Side-chain replacements in a minibinder against NTF2-related export protein

The target was NTF2-related export protein, with this sequence: MAQAQSPSSIEGDILVQLAYSAAKTFVTNYYTDLQAARTKLKDYYTPTAQVSWNGTNLTGGIADVEKLHTEMPPATYEVQCFDAQPLTPNGRGQCSILLVTNGYVKFGNEKDAPSRGFSETITLEPDTSTPPKFLISTQSTRFVF

The starting binder had this sequence: SDDDIVYMEPSPETDKNGNPVTRYLVKLDEDGEKTVLASFVYNEDDELTAASKTKAYEEFFGQ

Backbone model:
């Protein structure tokens, strides 16, 4: 028998659904543009975003993020799964989101280019739009093999 | 359904501190039509005092 839910328990359930819905939209848009429209990628980041690329912290802010994406070889991403978790609510029915994505990436255009495993851990923050756009505030990318 | 946007929308009604009295979880479809999925009510100390889900919430999320 289902228990009667308190207001805070209902809020918790809803934040989980909100986080997953927002993360799904973000993952679709981000990895599409990462493959096909890298000039748009700077717009996915907060101005003070902190980014680590395969163990190296980017210290030049958004300019270094743009350089990273410009210098990265053509890439084909296959996102296998993602998990989304709401973080501390902001008191307005919104929350930051912890997003973990995993999958495979091929660098280069060769048919036999090897697949590498990747994992990204991303914190998303809502902006002030209605509906809010979720932007990267932290990102850590690791190639696993 | 993949085009539907789910987000929190504040009520226009505010308390004495300027905080929205109610915040709504809404679904916005491709035609711009909003459906309320849930509501959250706050007291003057901005503490959550009530929350509810609508029938639309159950239908949309598959309760």

All structures and effects on binding described here were computed, not measured, and reflect how a structure prediction model judged the interface.

The first mutant carried V6M and Y57F, and computed binding was about unchanged. In the binder's first strand, V6 had grazed target L18 and S21, whereas the longer methionine lay against target Q17. In the binder's helix, phenylalanine rested on target I14 as tyrosine had, which suggested that this contact needed only the ring. Nearby, binder L25 picked up target L18, but binder K53 lost its salt bridge to target D13. The parent sequence stayed as it was.

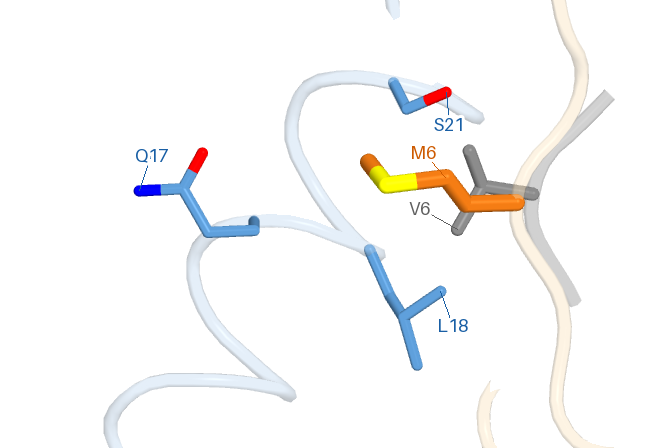
V6M is shown with target Q17, L18 and S21, with the old side chain in gray, the new one in orange and target residues in blue. Throughout, dashed lines are the polar contacts of just the one model drawn; the discussion ignores those that don't recur across predictions.

E9R with A50N was predicted to be neutral. Binder position 9, in the first strand, made no lasting contact with either charge. In the fourth strand, asparagine only brushed target P7, as alanine had. Neither replacement was kept.

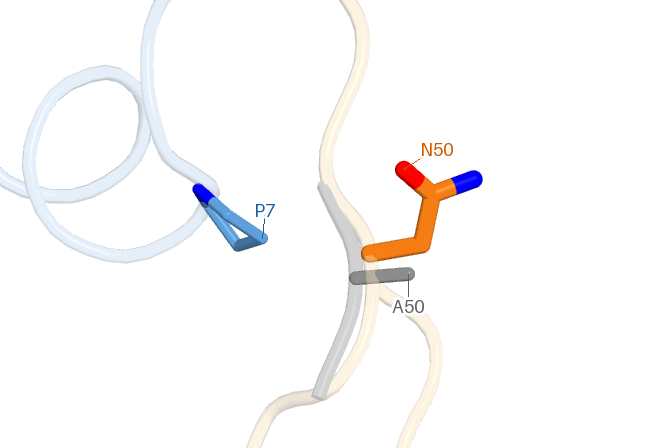
A50N is shown beside target P7.

The mutant with D46W and T49A was predicted to bind about as tightly as the parent sequence. D46, in a binder loop, had no stable partner, while tryptophan lay against target R92, as aromatic rings often do with arginine. Binder position 49 remained at the fringe of target P7. The added contact brought no net gain, and the pair was dropped.

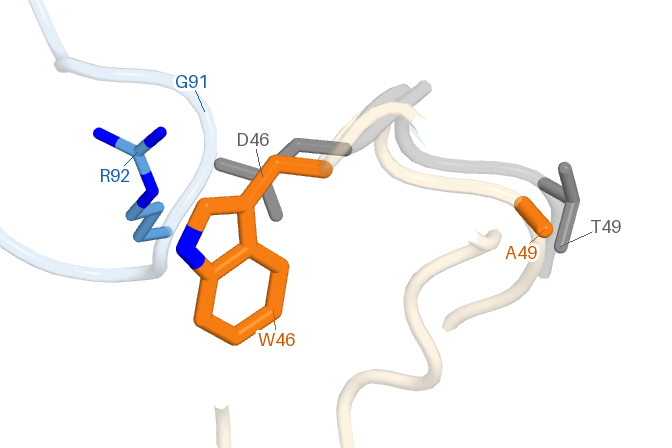
D46W and T49A are shown with target G91 and R92.

With F40Y and L48A, computed binding went down. F40, in the binder's third strand, had covered target E11 and I14, and L48, in a loop, had covered target P7 and E11. The mutant could not be placed reliably, so its contacts were unknown. Adding a hydroxyl at a packed site or removing most of the leucine could each have been responsible.

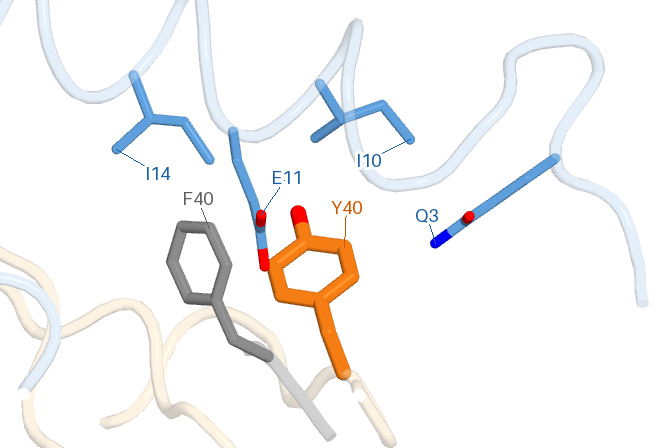
F40Y is shown with target Q3, I10, E11 and I14.

L48F with A51D was predicted to be deleterious, and it left the binder's position uncertain. A51, in the binder's fourth strand, had fitted against target P7 and I10, a nonpolar surface with little to offer a carboxylate. The phenylalanine might also have been too bulky for the leucine's place on target P7 and E11. The parent sequence was retained.

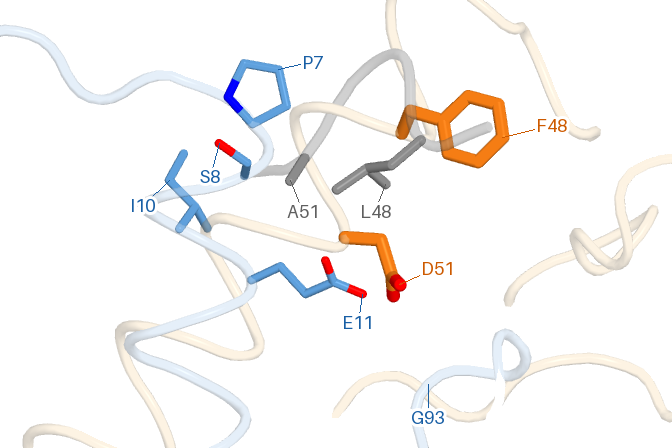
L48F and A51D, laid onto the earlier design's pose, are shown with target P7, S8, I10, E11 and G93.

Computed binding went up with L28E and D46G. Binder position 28, in the second strand, had no persistent contact before or after. Glycine at 46 came lightly against target G91 and R92, and its flexibility might have helped the loop settle. Elsewhere, binder R23 gained a hydrogen bond to the backbone of target R92, and binder V6 met target S21. Both contacts had also appeared in neutral mutants, so they did not readily explain the gain. This mutant became the parent sequence.

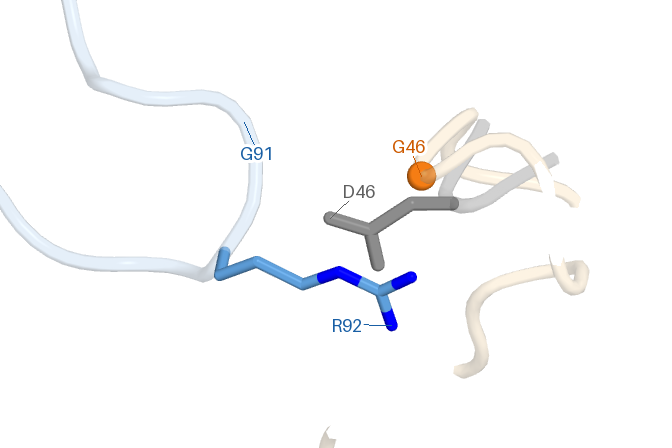
D46G is shown with target G91 and R92.

Q63N made no appreciable difference to computed binding. Neither amide engaged the target from the binder's C-terminus, so shortening the side chain had little to disturb. The glutamine stayed.

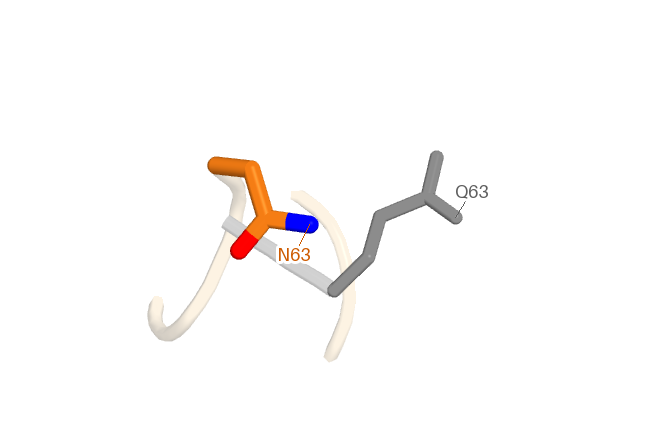
Q63N is shown with the old binder laid onto the new pose, with no target residue near enough to be drawn.

A50E was predicted to be neutral and was not kept. Glutamate, like alanine and asparagine at this binder position, only skimmed target P7. Position 50 evidently had room for a longer, charged side chain.

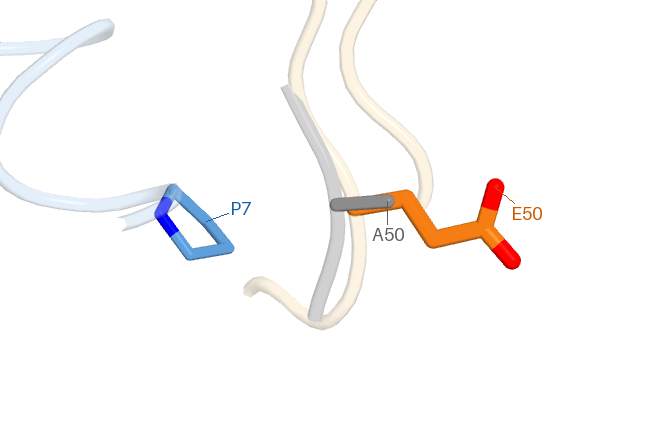
A50E is shown next to target P7.

For D2E with D15Q, computed binding held about level. Both replacements lay in binder loops. Glutamate at 2 kept the negative charge and a faint contact with target K24, while position 15 had no regular partner in either form. Binder N19 lost its contact with target R92 at no evident cost. The parent sequence was unchanged.

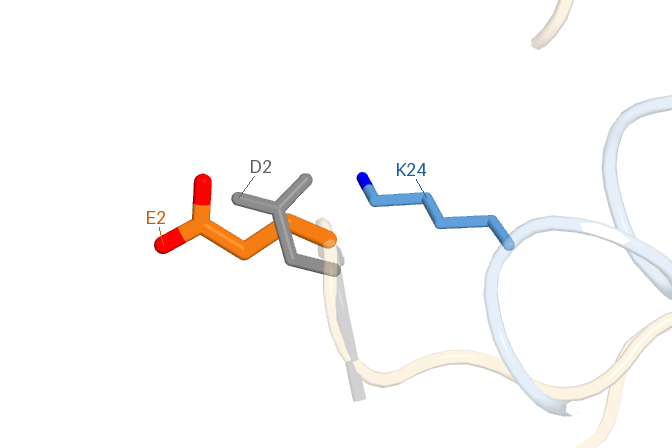
D2E is shown with target K24.

The mutant with D45E and K53E was predicted to bind more weakly. Binder D45 had sat in a loop without a lasting contact. K53, in the fourth strand, had laid its hydrocarbon stem on target I10 and I14, hydrogen-bonded to target Q5 and formed a salt bridge with target D13. No dependable arrangement emerged for the mutant, but glutamate would have put a negative charge beside that aspartate, making K53E the likelier cause. The pair was set aside.

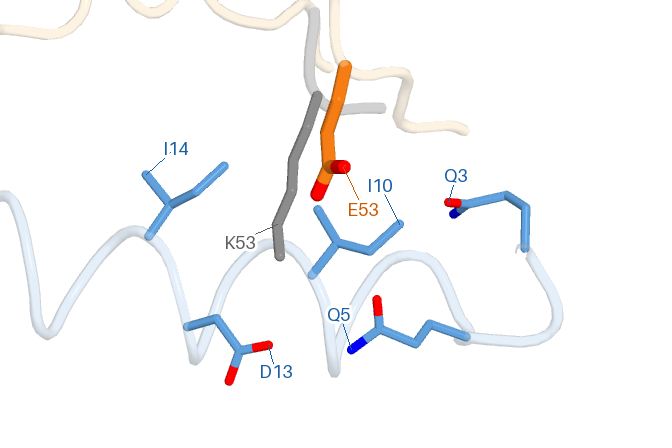
K53E is shown with target Q3, Q5, I10, D13 and I14.

D15Q with A51D lowered computed binding and was discarded. The complex was too uncertain for new contacts to be read. D15Q had already been tolerated in this parent sequence, whereas both mutants containing A51D had fared worse. That pointed to the aspartate, which probably would have had to shed water and crowd into the alanine's place against target P7 and I10.

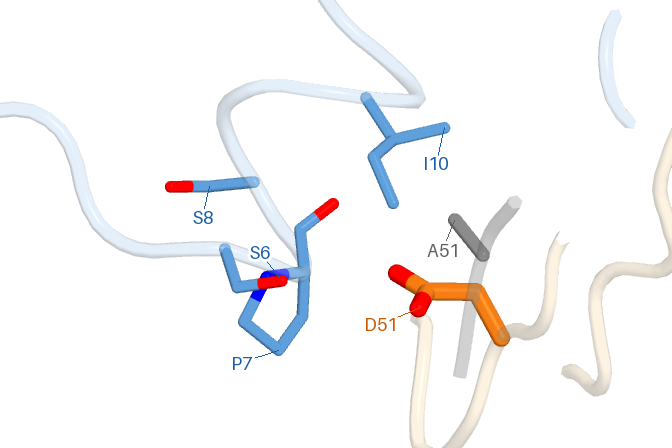
A51D is shown with target S6, P7, S8 and I10.

E9R with K53Q was predicted to be deleterious, with no well-defined placement of the binder, and was not adopted. Glutamine at 53 could still make hydrogen bonds, but it could not form the lysine's salt bridge with target D13. Taken with K53E, this suggested that the positive charge or long stem mattered. E9R could not be cleared, however: it had been tolerated earlier, but in this parent sequence binder E9 rested on target T130.

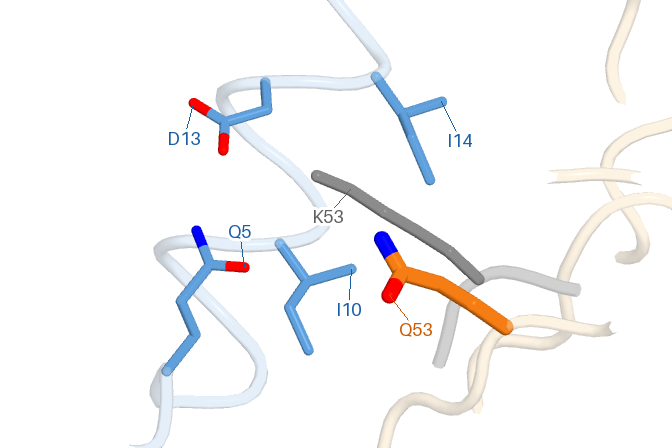
K53Q is shown with target Q5, I10, D13 and I14.

The mutant with R23A and E33K was predicted to bind more tightly. R23, in the binder's second strand, had leaned on target R92 and hydrogen-bonded to its backbone, while alanine made only glancing contact. Removing a bulky positive side chain from beside another arginine might have outweighed the lost bond. Binder position 33, in the third strand, had no consistent contact with either charge, though its contribution was not tested separately. Both replacements entered the parent sequence.

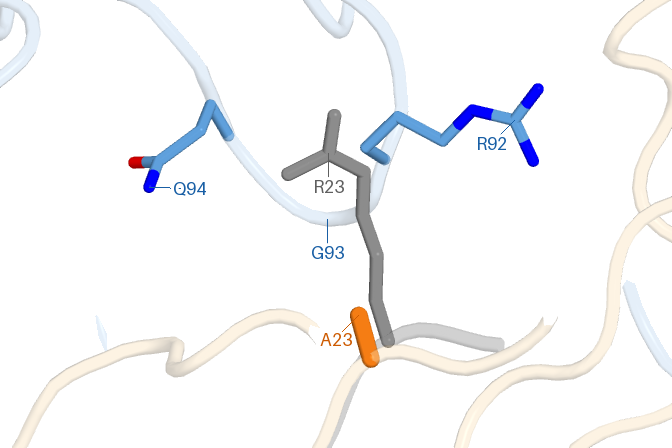
R23A is shown with target R92, G93 and Q94.

Computed binding went down sharply with D15E and A38E. Binder D15 had only grazed target R92, and glutamate preserved its charge. A38, in the third strand, had sat directly against target I14. The mutant gave no trustworthy complex, but forcing a larger, charged side chain onto that isoleucine seemed the more probable cause. Neither replacement went forward.

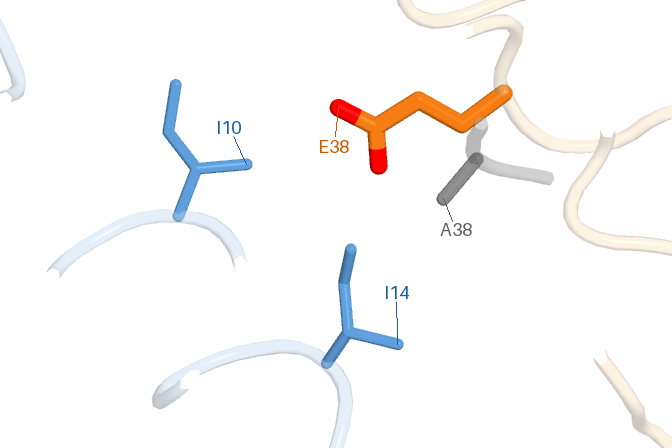
A38E is shown with target I10 and I14.

F40I, on its own, was predicted to be strongly beneficial. Isoleucine kept the phenylalanine's contacts with target E11 and I14 but no longer reached target G93. Around it, binder Y42 gained a hydrogen bond to target E11, the backbone of binder N43 gained one to target R92, and binder L48 met target S8. Binder K53 and Y57 both came away from target I14. The smaller, branched side chain, well suited to a strand, may have let its neighbors seat better, which would also fit the poorer result of the mutant containing the larger tyrosine. This became the parent sequence.

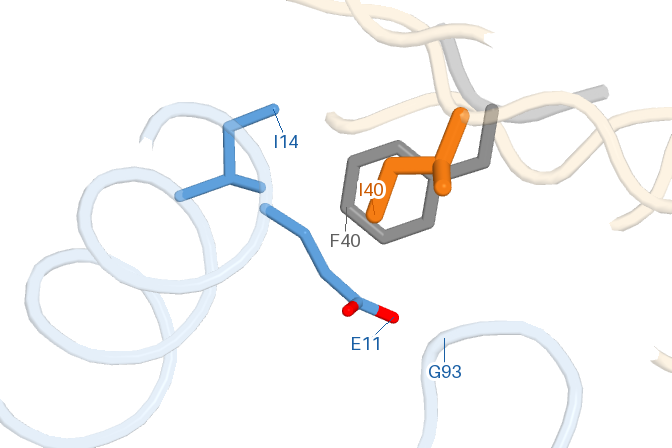
F40I is shown with target E11, I14 and G93.

Y7F left computed binding essentially where it was. In the binder's first strand, Y7 had lain across the target loop of T130, P131 and P132. Phenylalanine kept T130 and P131 but lost P132, so the hydroxyl appeared dispensable. The tyrosine was retained.

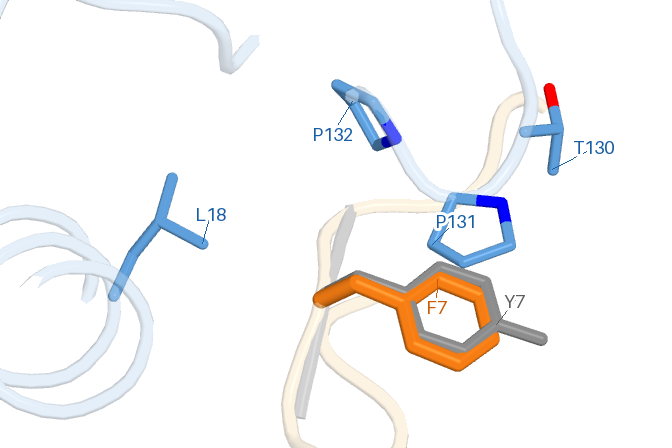
Y7F is shown with target L18, T130, P131 and P132.

With Y7M and A50I, the binder was predicted to bind far more weakly, and its position could not be established. Aromatic rings stack well on proline, and flexible methionine lacked the flat face that tyrosine and phenylalanine had offered target P131. Binder position 50, at the edge of target P7, had accepted asparagine and glutamate, which cast more suspicion on Y7M, although a branched isoleucine there might have had its own cost. The pair was not kept.

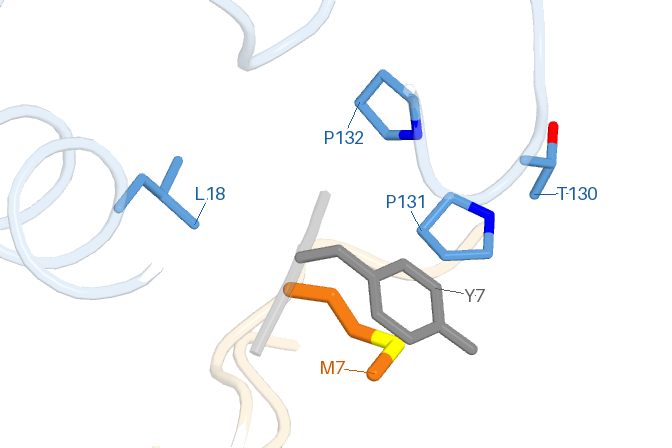
Y7M is shown with target L18, T130, P131 and P132.

The best design overall was therefore the mutant that added F40I to L28E, D46G, R23A and E33K. It had a confidently modelled interface and was predicted to bind far more tightly than the starting binder.

Its sequence was: SDDDIVYMEPSPETDKNGNPVTAYLVKEDEDGKKTVLASIVYNEDGELTAASKTKAYEEFFGQ

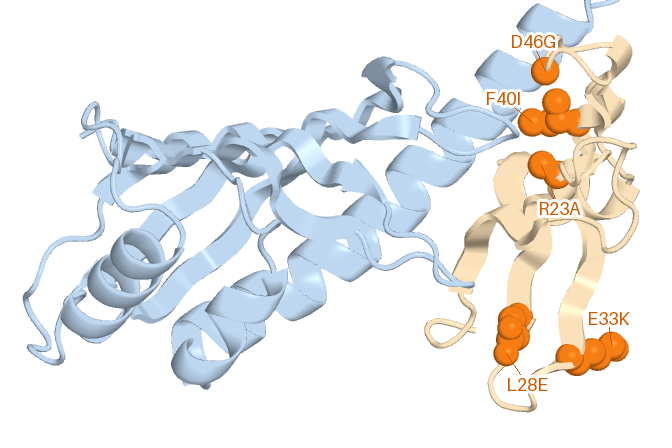
The whole final complex is shown with the target in pale blue, the binder in pale orange and the side chains that differ from the start as orange spheres.

The predictions favored a close nonpolar fit along the target's helical surface at P7, I10, E11, I14 and L18. The binder supplied it with small alanines at 38 and 51, leucines at 25 and 48, and isoleucine at 40, the only replacement shown by itself to raise computed binding. They also favored lysine at binder position 53, opposite target D13, and an aromatic ring at binder position 7, over target P131. In the final model, binder Y42 hydrogen-bonded to target E11, and binder Y57 and F61 lay against target Q17. Target R92 was held by a salt bridge from binder D15 and by hydrogen bonds from the backbone of binder P20 and N43, with small residues at binder positions 23 and 46 nearby.

What the predictions disfavored came from paired replacements and was less certain: acidic side chains at binder positions 38 and 51, loss of the lysine at 53 or the ring at 7, tyrosine at 40, and a much smaller or bulkier residue at 48. Above all, they favored side chains sized to fit this target's nonpolar patch, with the binder's charges placed opposite complementary ones.